Reshaping an antibody interface against a Neisseria DUF5071 protein

The starting design was an antibody Fv whose VH and VL loops lay across helices and loops of a DUF5071 domain-containing protein from Neisseria. All structures here, and all gains, losses and ties in binding, were computed rather than measured.

Target sequence: MFKDELNEFIRLISDPESELDEWYLSDFKDEHIWKMQSYEAFSCLREAVPYLFAYPRYGYELLEIISALKETSDTTELFYEPGIVPLLIDLYKEDSYLINMVKRIFNCRYGKLSLSG

Starting design: VH: QVQLVESGGGVVRPGRSLRLSCAASGFTLSDYIMNWVRQAPGKGLEWVAYINSLINVIYYRDSVKGRFTISRDDSKNTLYLQMNSLRTEDTAVYYCARGRPLPDVPPTYEGGMAVWGLGTTVTVSS VL: DIVMTQSPLSLSVTPGEPASISCRSSQSKVRGSGNLYVDWYLQKPGHSPQLLIYLVSNRASGVPDRFSGSGSGTEYTLKISRVEAEDVGVYYCMQDTQFPFTFGQGTKLEIK

Predicted complex (target, then binder):
């Protein structure tokens, strides 16, 4: 269900003929994320993480979506394989904005460590 | 081993059709983004077509849109490029290239077009 | 369409010396951070292209560490710290951020 909406979102933003206004991403969050129960958001969060590696060119949109899902899930539970964090850092290392998003989002397990380092 | 093998190239007159095949082995075609890239004699690389089977997305460069059709046959693990209304400027070596894995695949952390075939030559001349 | 412009188009290098190839895009990314995702390919004489660098700076599997990529915005660079005879061929940058995907013109690297 959410995966179908995420796939359609990717299709929409990838189409050069799409007429996207400045609210395309916030509208997606409003329609599909902010209304979720926290258990739903956690499940969707886990499903969304692999999309970062499949669609690196939409890293901004996907990290914003993952950030919204994480916020809505209100969880301290691990939602990713720990080994992916160094790979995400490498993936986006030339983009300080995306790197900062990665550090915030995936620092839940490293959050205790990131407050110190 | 992971391999891509193109076939179906040849010499044809303008206005005719050819169908290129790209046989994949060592991986499942539908788990990856797939591309066709061409190279005219003595020229650089030119992206031609893209297929993402998970979201049913297909894109073409403008100069081939409406004439070329990318498709796949999962039972044969083969990618196709149907080329209709061929023009002399379509003369090139055609490569199929495997792009990034789709989200349903366990992450391999591959980037770009990491696997290329050997190419098949298309010559369109009078 | 995003135009990728390579410089130089031809490069002649003494073995063991460094080489640098630049690639400039006609625009930055429209949505998001403004950075393009740029790949680099090498086509050796008589061979298919091979991936060297993906997403600006990540070396592909099996690529020697003498190859490095960098860049942001509209400027991207491939560096070879010490050129070897096997590095001969044509180097292409490519953006795969927006359709249509576009390659640079190529840079031919030769050995002096």
């Amino acid at each position: 269900m959410f995966k179908d909406e995420l796939n359609e979102f990717i299709r929409l933003i990838s189409d050069p003929e799409s007429e996207l206004d400045e609210w395309y991403l916030s509208d997606f969050k409003d329609e599909h994320i902010w209304k979720m129960q926290s258990y739903e958001a956690f499940s969707c969060l886990r499903e969304a993480v692999p999309y970062l590696f499949a669609y690196p060119r939409y890293g901004y949109e996907l990290l914003e979506i993952i950030s919204a899902l994480k916020e809505t899930s209100d969880t301290t539970e691990l939602f990713y394989e720990p080994g992916i964090v160094p790979l995400l850092i490498d993936l986006y290392k030339e983009d300080s904005y995306l790197i900062n998003m990665v550090k915030r989002i995936f620092n839940c397990r490293y959050g205790k460590l990131s407050l110190s380092g | 081993q992971v391999q891509l093998v193109e076939s179906g190239g040849g010499v044809v007159r303008p206005g005719r059709s050819l169908r290129l095949s790209c046989a994949a082995s060592g991986f499942t075609l539908s788990d990856y983004i797939m591309n066709w890239v061409r190279q005219a004699p003595g020229k650089g690389l030119e992206w031609v077509a893209y297929i993402n089977s998970l979201i049913n997305v297909i894109y073409y460069r403008d100069s081939v849109k409406g004439r070329f059709t990318i498709s796949r046959d999962d039972s044969k693990n083969t990618l196709y490029l149907q080329m209709n209304s061929l023009r002399t400027e379509d003369t090139a070596v055609y490569y199929c290239a495997r792009g990034r894995p789709l989200p349903d695949v366990p992450p391999t952390y591959e980037g770009g077009m990491a696997v290329w075939g050997l190419g098949t030559t298309v010559t369109v001349s009078s | 369409d995003i135009v990728m412009t390579q410089s130089p188009l031809s490069l002649s290098v003494t073995p063991g010396e460094p080489a640098s190839i630049s690639c400039r895009s006609s625009q930055s990314k429209v949505r998001g951070s403004g950075n393009l995702y740029v790949d680099w390919y090498l086509q050796k004489p008589g061979h298919s292209p091979q991936l060297l660098i993906y997403l600006v700076s990540n070396r592909a599997s099996g690529v020697p560490d003498r190859f490095s990529g960098s860049g942001s915005g509209t400027e991207y660079t491939l560096k070879i710290s010490r050129v070897e005879a096997e590095d001969v061929g044509v180097y292409y940058c490519m953006q795969d951020t927006q359709f249509p995907f576009t390659f640079g013109q190529g840079t031919k690297l030769e050995i002096k």

Numbering runs sequentially along each chain. At the center of the site was the target stretch from F53 to R57. VH P103 rested against target A54 and Y55, while VH Y50 and VL Y37, F99 and F101 surrounded target R57. To one side, CDR-H2 covered the target helix bearing N7, I10 and R11. To the other, CDR-L1 and CDR-L2 reached target E94 and D95.

The first round made the replacement VL K29R in CDR-L1, where the lysine hydrogen-bonded to the backbone of target R57. The model said it left the strength of the interface essentially intact. The arginine found no lasting partner, which suggested that the lysine's bond contributed little. The starting design remained the running best.

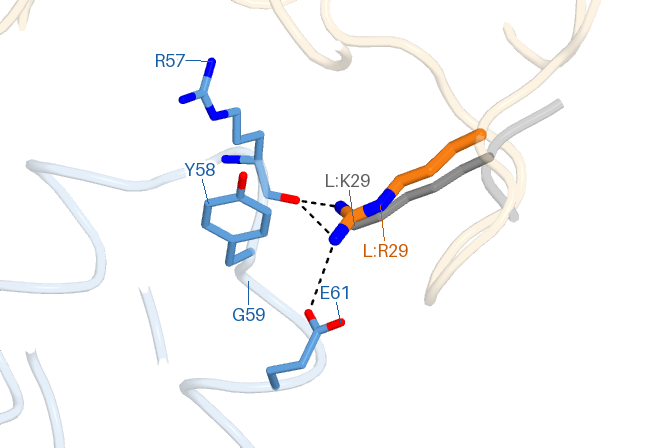
VL K29R near target R57, Y58 and E61, with the old side chain in gray, the new one in orange and target residues in blue. These views use one predicted model apiece and draw its polar contacts as dashes; the text goes by what most predictions agree on, which may be fewer bonds.

The second round paired VH P101M with VH D104H in CDR-H3. The proline had grazed target A54, and the aspartate had formed a salt bridge with target K3. With these replacements, the predicted interaction was severely undermined, and both were dropped. The variant could not be placed reliably on the target. Losing the proline's rigidity or the aspartate's charge might have mattered, but their effects could not be separated.

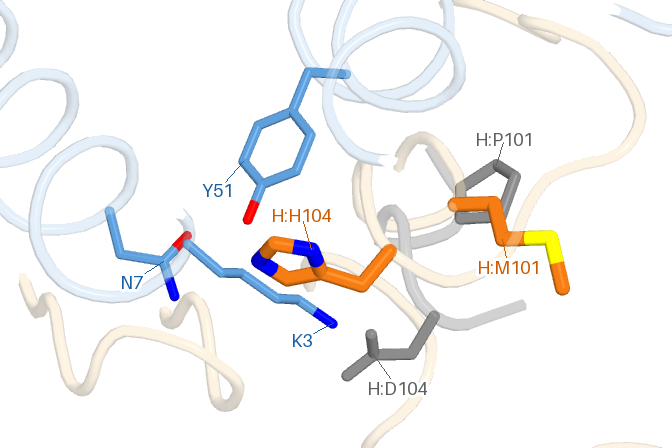
VH P101M and D104H overlaid on the running best's pose, with target K3, N7 and Y51.

The third round tried VH I33E in CDR-H1, where the isoleucine lightly brushed target A54. Predicted binding strength seemed far lower than for the running best, so the isoleucine stayed. No trustworthy pose emerged. A carboxylate is costly to bury unless it meets a partner, and in these particular surroundings it may have failed to do so.

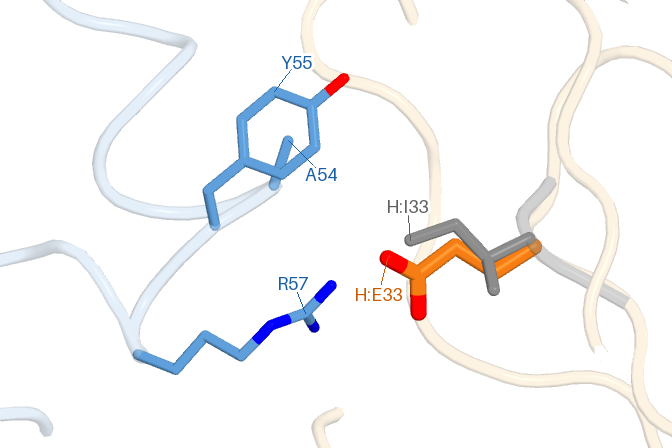
VH I33E overlaid on the running best's pose, with target A54, Y55 and R57.

The fourth round combined VH Y109I in CDR-H3 with VL Y37F in CDR-L1. The VH tyrosine had leaned on target F53 and L87. The VL tyrosine had touched target P56, R57 and Y92 and hydrogen-bonded to the P56 backbone. Taken together, the replacements appeared binding-neutral in the model and were not kept.

VH I109 met target L87 and L91, while VH P107 picked up target F53. VL F37 stayed against target P56 and R57 but lost the hydrogen bond and the Y92 contact. Neither tyrosine hydroxyl seemed essential, perhaps because nonpolar contact did most of the work.

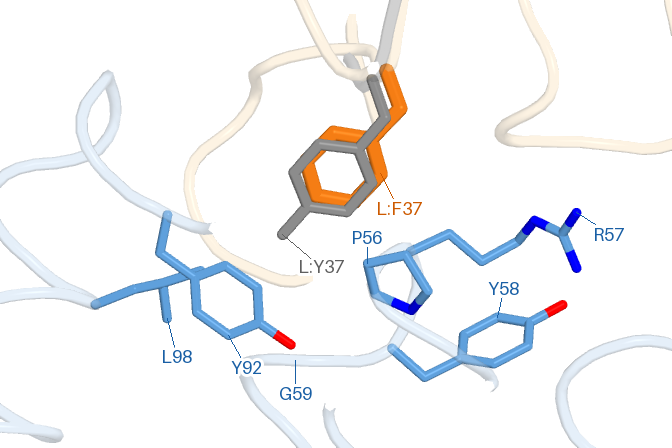
VL Y37F with target P56, R57, Y58 and Y92.

The fifth round made VH I55Q in CDR-H2, where the isoleucine nestled against target N7, I10 and R11. Afterward, the binder was predicted to hold the target much more loosely than the running best did, and the replacement was discarded. The pose was too uncertain to read contacts from. This helix face probably suited a compact, branched hydrocarbon better than a flexible polar amide.

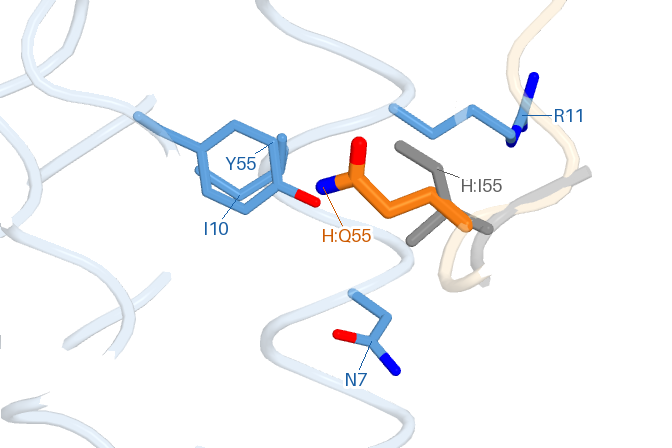
VH I55Q with target N7, I10, R11 and Y55.

The sixth round tried VH Y109W, enlarging the ring that sat on target F53 and L87. According to the calculation, it appeared neutral, and the tyrosine stayed. Tryptophan kept both contacts and added target I84, while VL R31 lost its hydrogen bond to the backbone of target I13. This patch seemed to accept several bulky hydrophobic shapes without rewarding extra size.

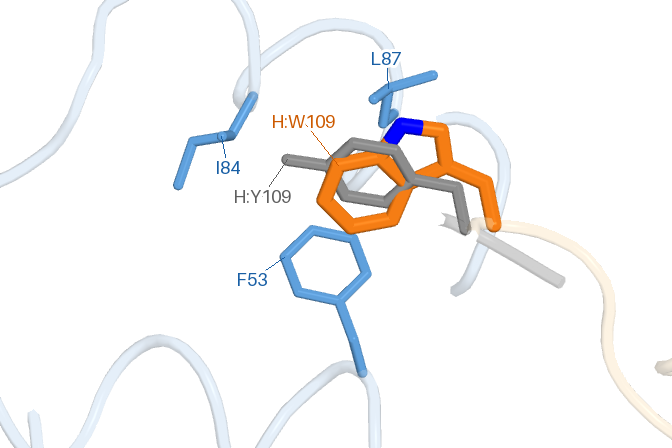
VH Y109W with target F53, I84 and L87.

The seventh round made VL N35T in CDR-L1, where the asparagine only skimmed target E94 and D95. The model said the interface was about as strong as before, so the running best stood. Threonine kept a faint contact with target D95, and elsewhere the salt bridge from VH D104 to target K3 disappeared. That bridge was therefore probably not a major anchor.

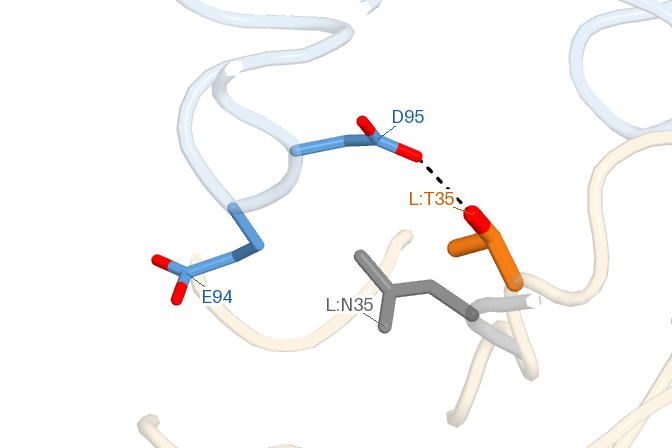
VL N35T with target E94 and D95.

The eighth round joined VH N52Q in CDR-H2 with VL D96N in CDR-L3. The VH asparagine had hydrogen-bonded to target Y55, and the VL aspartate had lain just within reach of target R57. The pair badly undermined the computed interaction and was set aside. With no dependable pose, the cause stayed open. A longer amide might have spoiled the hydrogen bond's geometry, or removing a negative charge might have left target R57 less well accommodated.

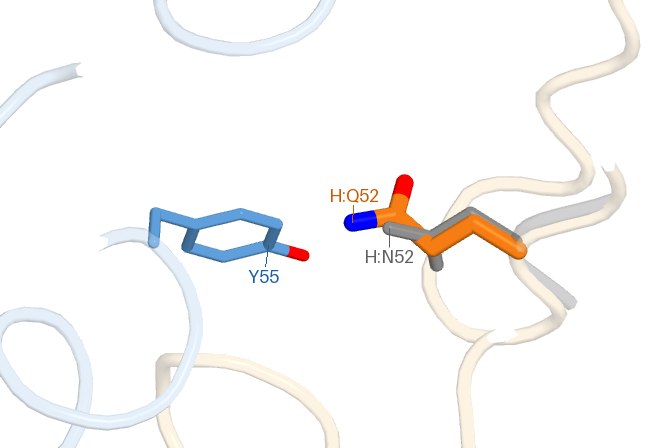
VH N52Q overlaid on the running best's pose, with target Y55.

The ninth round combined VH R100V in CDR-H3 with VL Y37L. The arginine had hydrogen-bonded to the backbone of target F53 and touched target P56. The tyrosine had bonded to the backbone of that same proline and touched target P56, R57 and Y92. Predicted binding strength seemed higher than for the running best, and both replacements were carried forward.

VH V100 settled on target A54, VL L37 lay against target P56 and R57, and VH Y109 gained target I84. Both backbone hydrogen bonds went, as did the salt bridge to target K3. Smaller nonpolar side chains may have fitted the central loop more comfortably, although neither replacement could be credited alone.

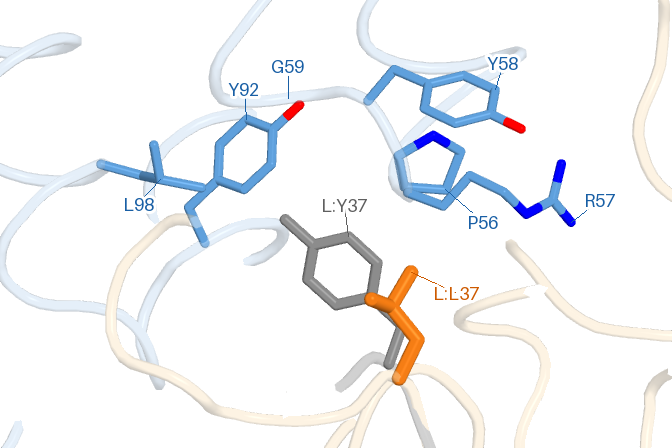
VL Y37L with target P56, R57, Y58 and Y92.

The tenth round made VH P107V in CDR-H3, where the proline rested on target F53. Taken on its own, it appeared to disfavor binding in the model and was not kept. Valine made no consistent contact, and nearby VH Y109 traded target I84 and L87 for L91. The proline likely supplied both a surface for the aromatic ring and a bend that positioned the loop.

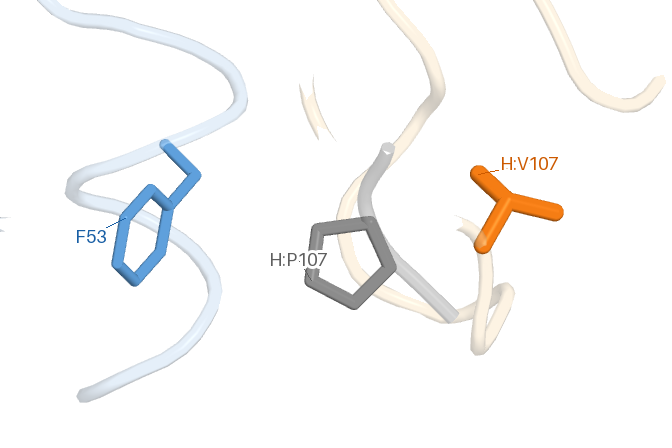
VH P107V with target F53.

The eleventh round tried VH P103W in the same loop, where the proline was tucked among target P50, Y51, A54 and Y55. After this replacement, the binder was expected to hold on far more loosely than the running best did, so the proline stayed. The model settled on no convincing arrangement. Tryptophan was probably too large for the space, and it also removed a restraint on the backbone.

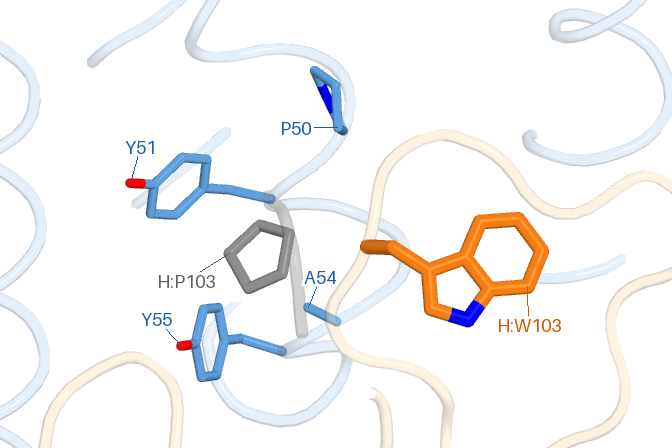
VH P103W with target P50, Y51, A54 and Y55.

The twelfth round repeated VH I33E, now alongside VH V100 and VL L37. The isoleucine still made only glancing contact with target A54. According to the calculation, the replacement appeared to boost binding greatly, and the variant became the running best.

The glutamate formed a salt bridge with target R57, a plausible source of the gain. The same replacement had fared very poorly in the third round, and the two backgrounds differed only by VH R100V and VL Y37L. Those smaller side chains may have allowed the charges to meet, or VH R100 may have competed for the glutamate. The contacts did not settle which.

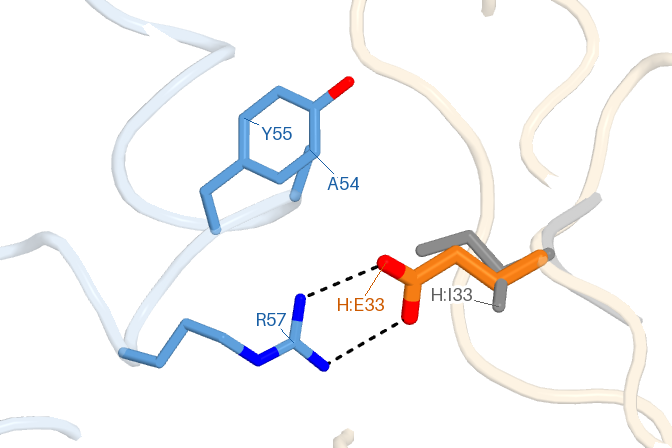
VH I33E with target A54, Y55 and R57.

The thirteenth round made VH V57A in CDR-H2, where the valine pressed against target R11. The model said this strengthened the interface, and it was carried forward. Alanine merely brushed target S14, and VH Y109 lost target I84, so the contacts did not explain the gain. Possibly a smaller side chain let the loop sit more easily against the helix.

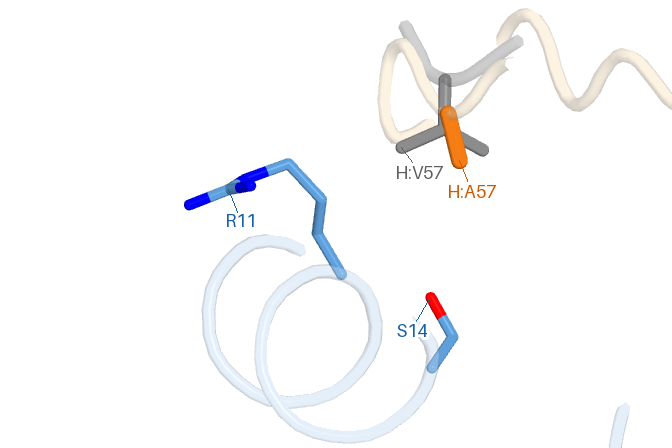
VH V57A with target R11 and S14.

The fourteenth round paired VH L54I with VH I55Y in CDR-H2. The leucine had touched target N7, and the isoleucine had touched target N7, I10 and R11. With these replacements, the predicted interaction was sharply undermined, and neither was kept.

VH I54 still met target N7, but VH Y55 reached only target N7 and R11, losing I10. VH Y59 also lost its hydrogen bonds to target S14 and the D15 backbone. New contacts from VH Y109 to target I84 and VL F99 to target S14 evidently did not compensate. The bulky ring may have displaced the loop, though VH L54I could have contributed too.

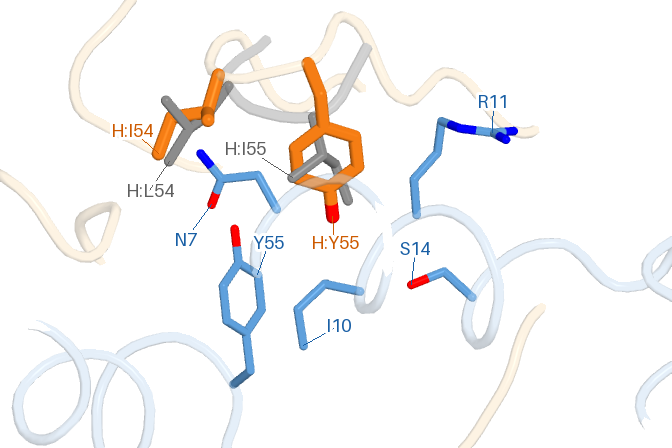
VH L54I and I55Y with target N7, I10, R11 and S14.

The best design overall came from the thirteenth round and carried VH I33E, V57A and R100V with VL Y37L. Its predicted binding was far better than the start's, and its interface was modelled with confidence.

Final design: VH: QVQLVESGGGVVRPGRSLRLSCAASGFTLSDYEMNWVRQAPGKGLEWVAYINSLINAIYYRDSVKGRFTISRDDSKNTLYLQMNSLRTEDTAVYYCARGVPLPDVPPTYEGGMAVWGLGTTVTVSS VL: DIVMTQSPLSLSVTPGEPASISCRSSQSKVRGSGNLLVDWYLQKPGHSPQLLIYLVSNRASGVPDRFSGSGSGTEYTLKISRVEAEDVGVYYCMQDTQFPFTFGQGTKLEIK

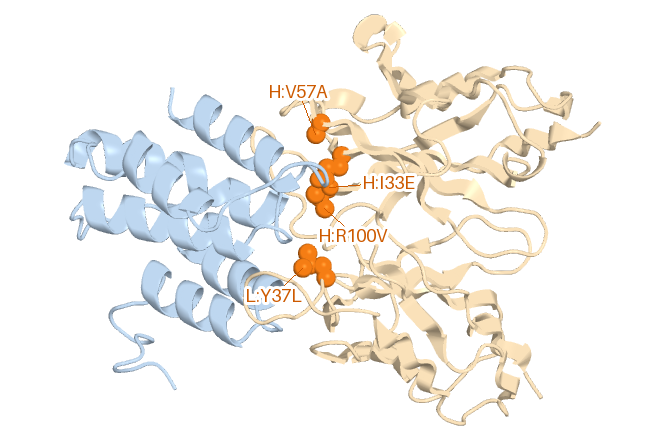
The whole final complex, with the target in pale blue, the binder in pale orange and side chains that differ from the start as orange spheres.

Against this target, the predictions favored a binder built around target R57 and the residues just before it. That meant a glutamate at VH 33 to pair with the arginine, provided it came with compact nonpolar side chains at VH 100 and VL 37. They favored prolines at VH 103 and 107 against the target's P50 to Y55 stretch, and a bulky hydrophobic residue at VH 109 near target L87. Along the helix bearing target N7 to S14, they preferred isoleucine at VH 55 and a small residue at VH 57. The best design also had hydrogen bonds from VH N52 and Y59, although neither position was tested alone.

The predictions argued against a large ring at VH 103, giving up the proline at VH 107, and a polar or, less certainly, bulky residue at VH 55. They also disfavored glutamate at VH 33 while VH R100 and VL Y37 remained. The salt bridge to target K3 and several backbone hydrogen bonds seemed dispensable, whereas snug nonpolar fit and a well-placed central charge seemed to count most.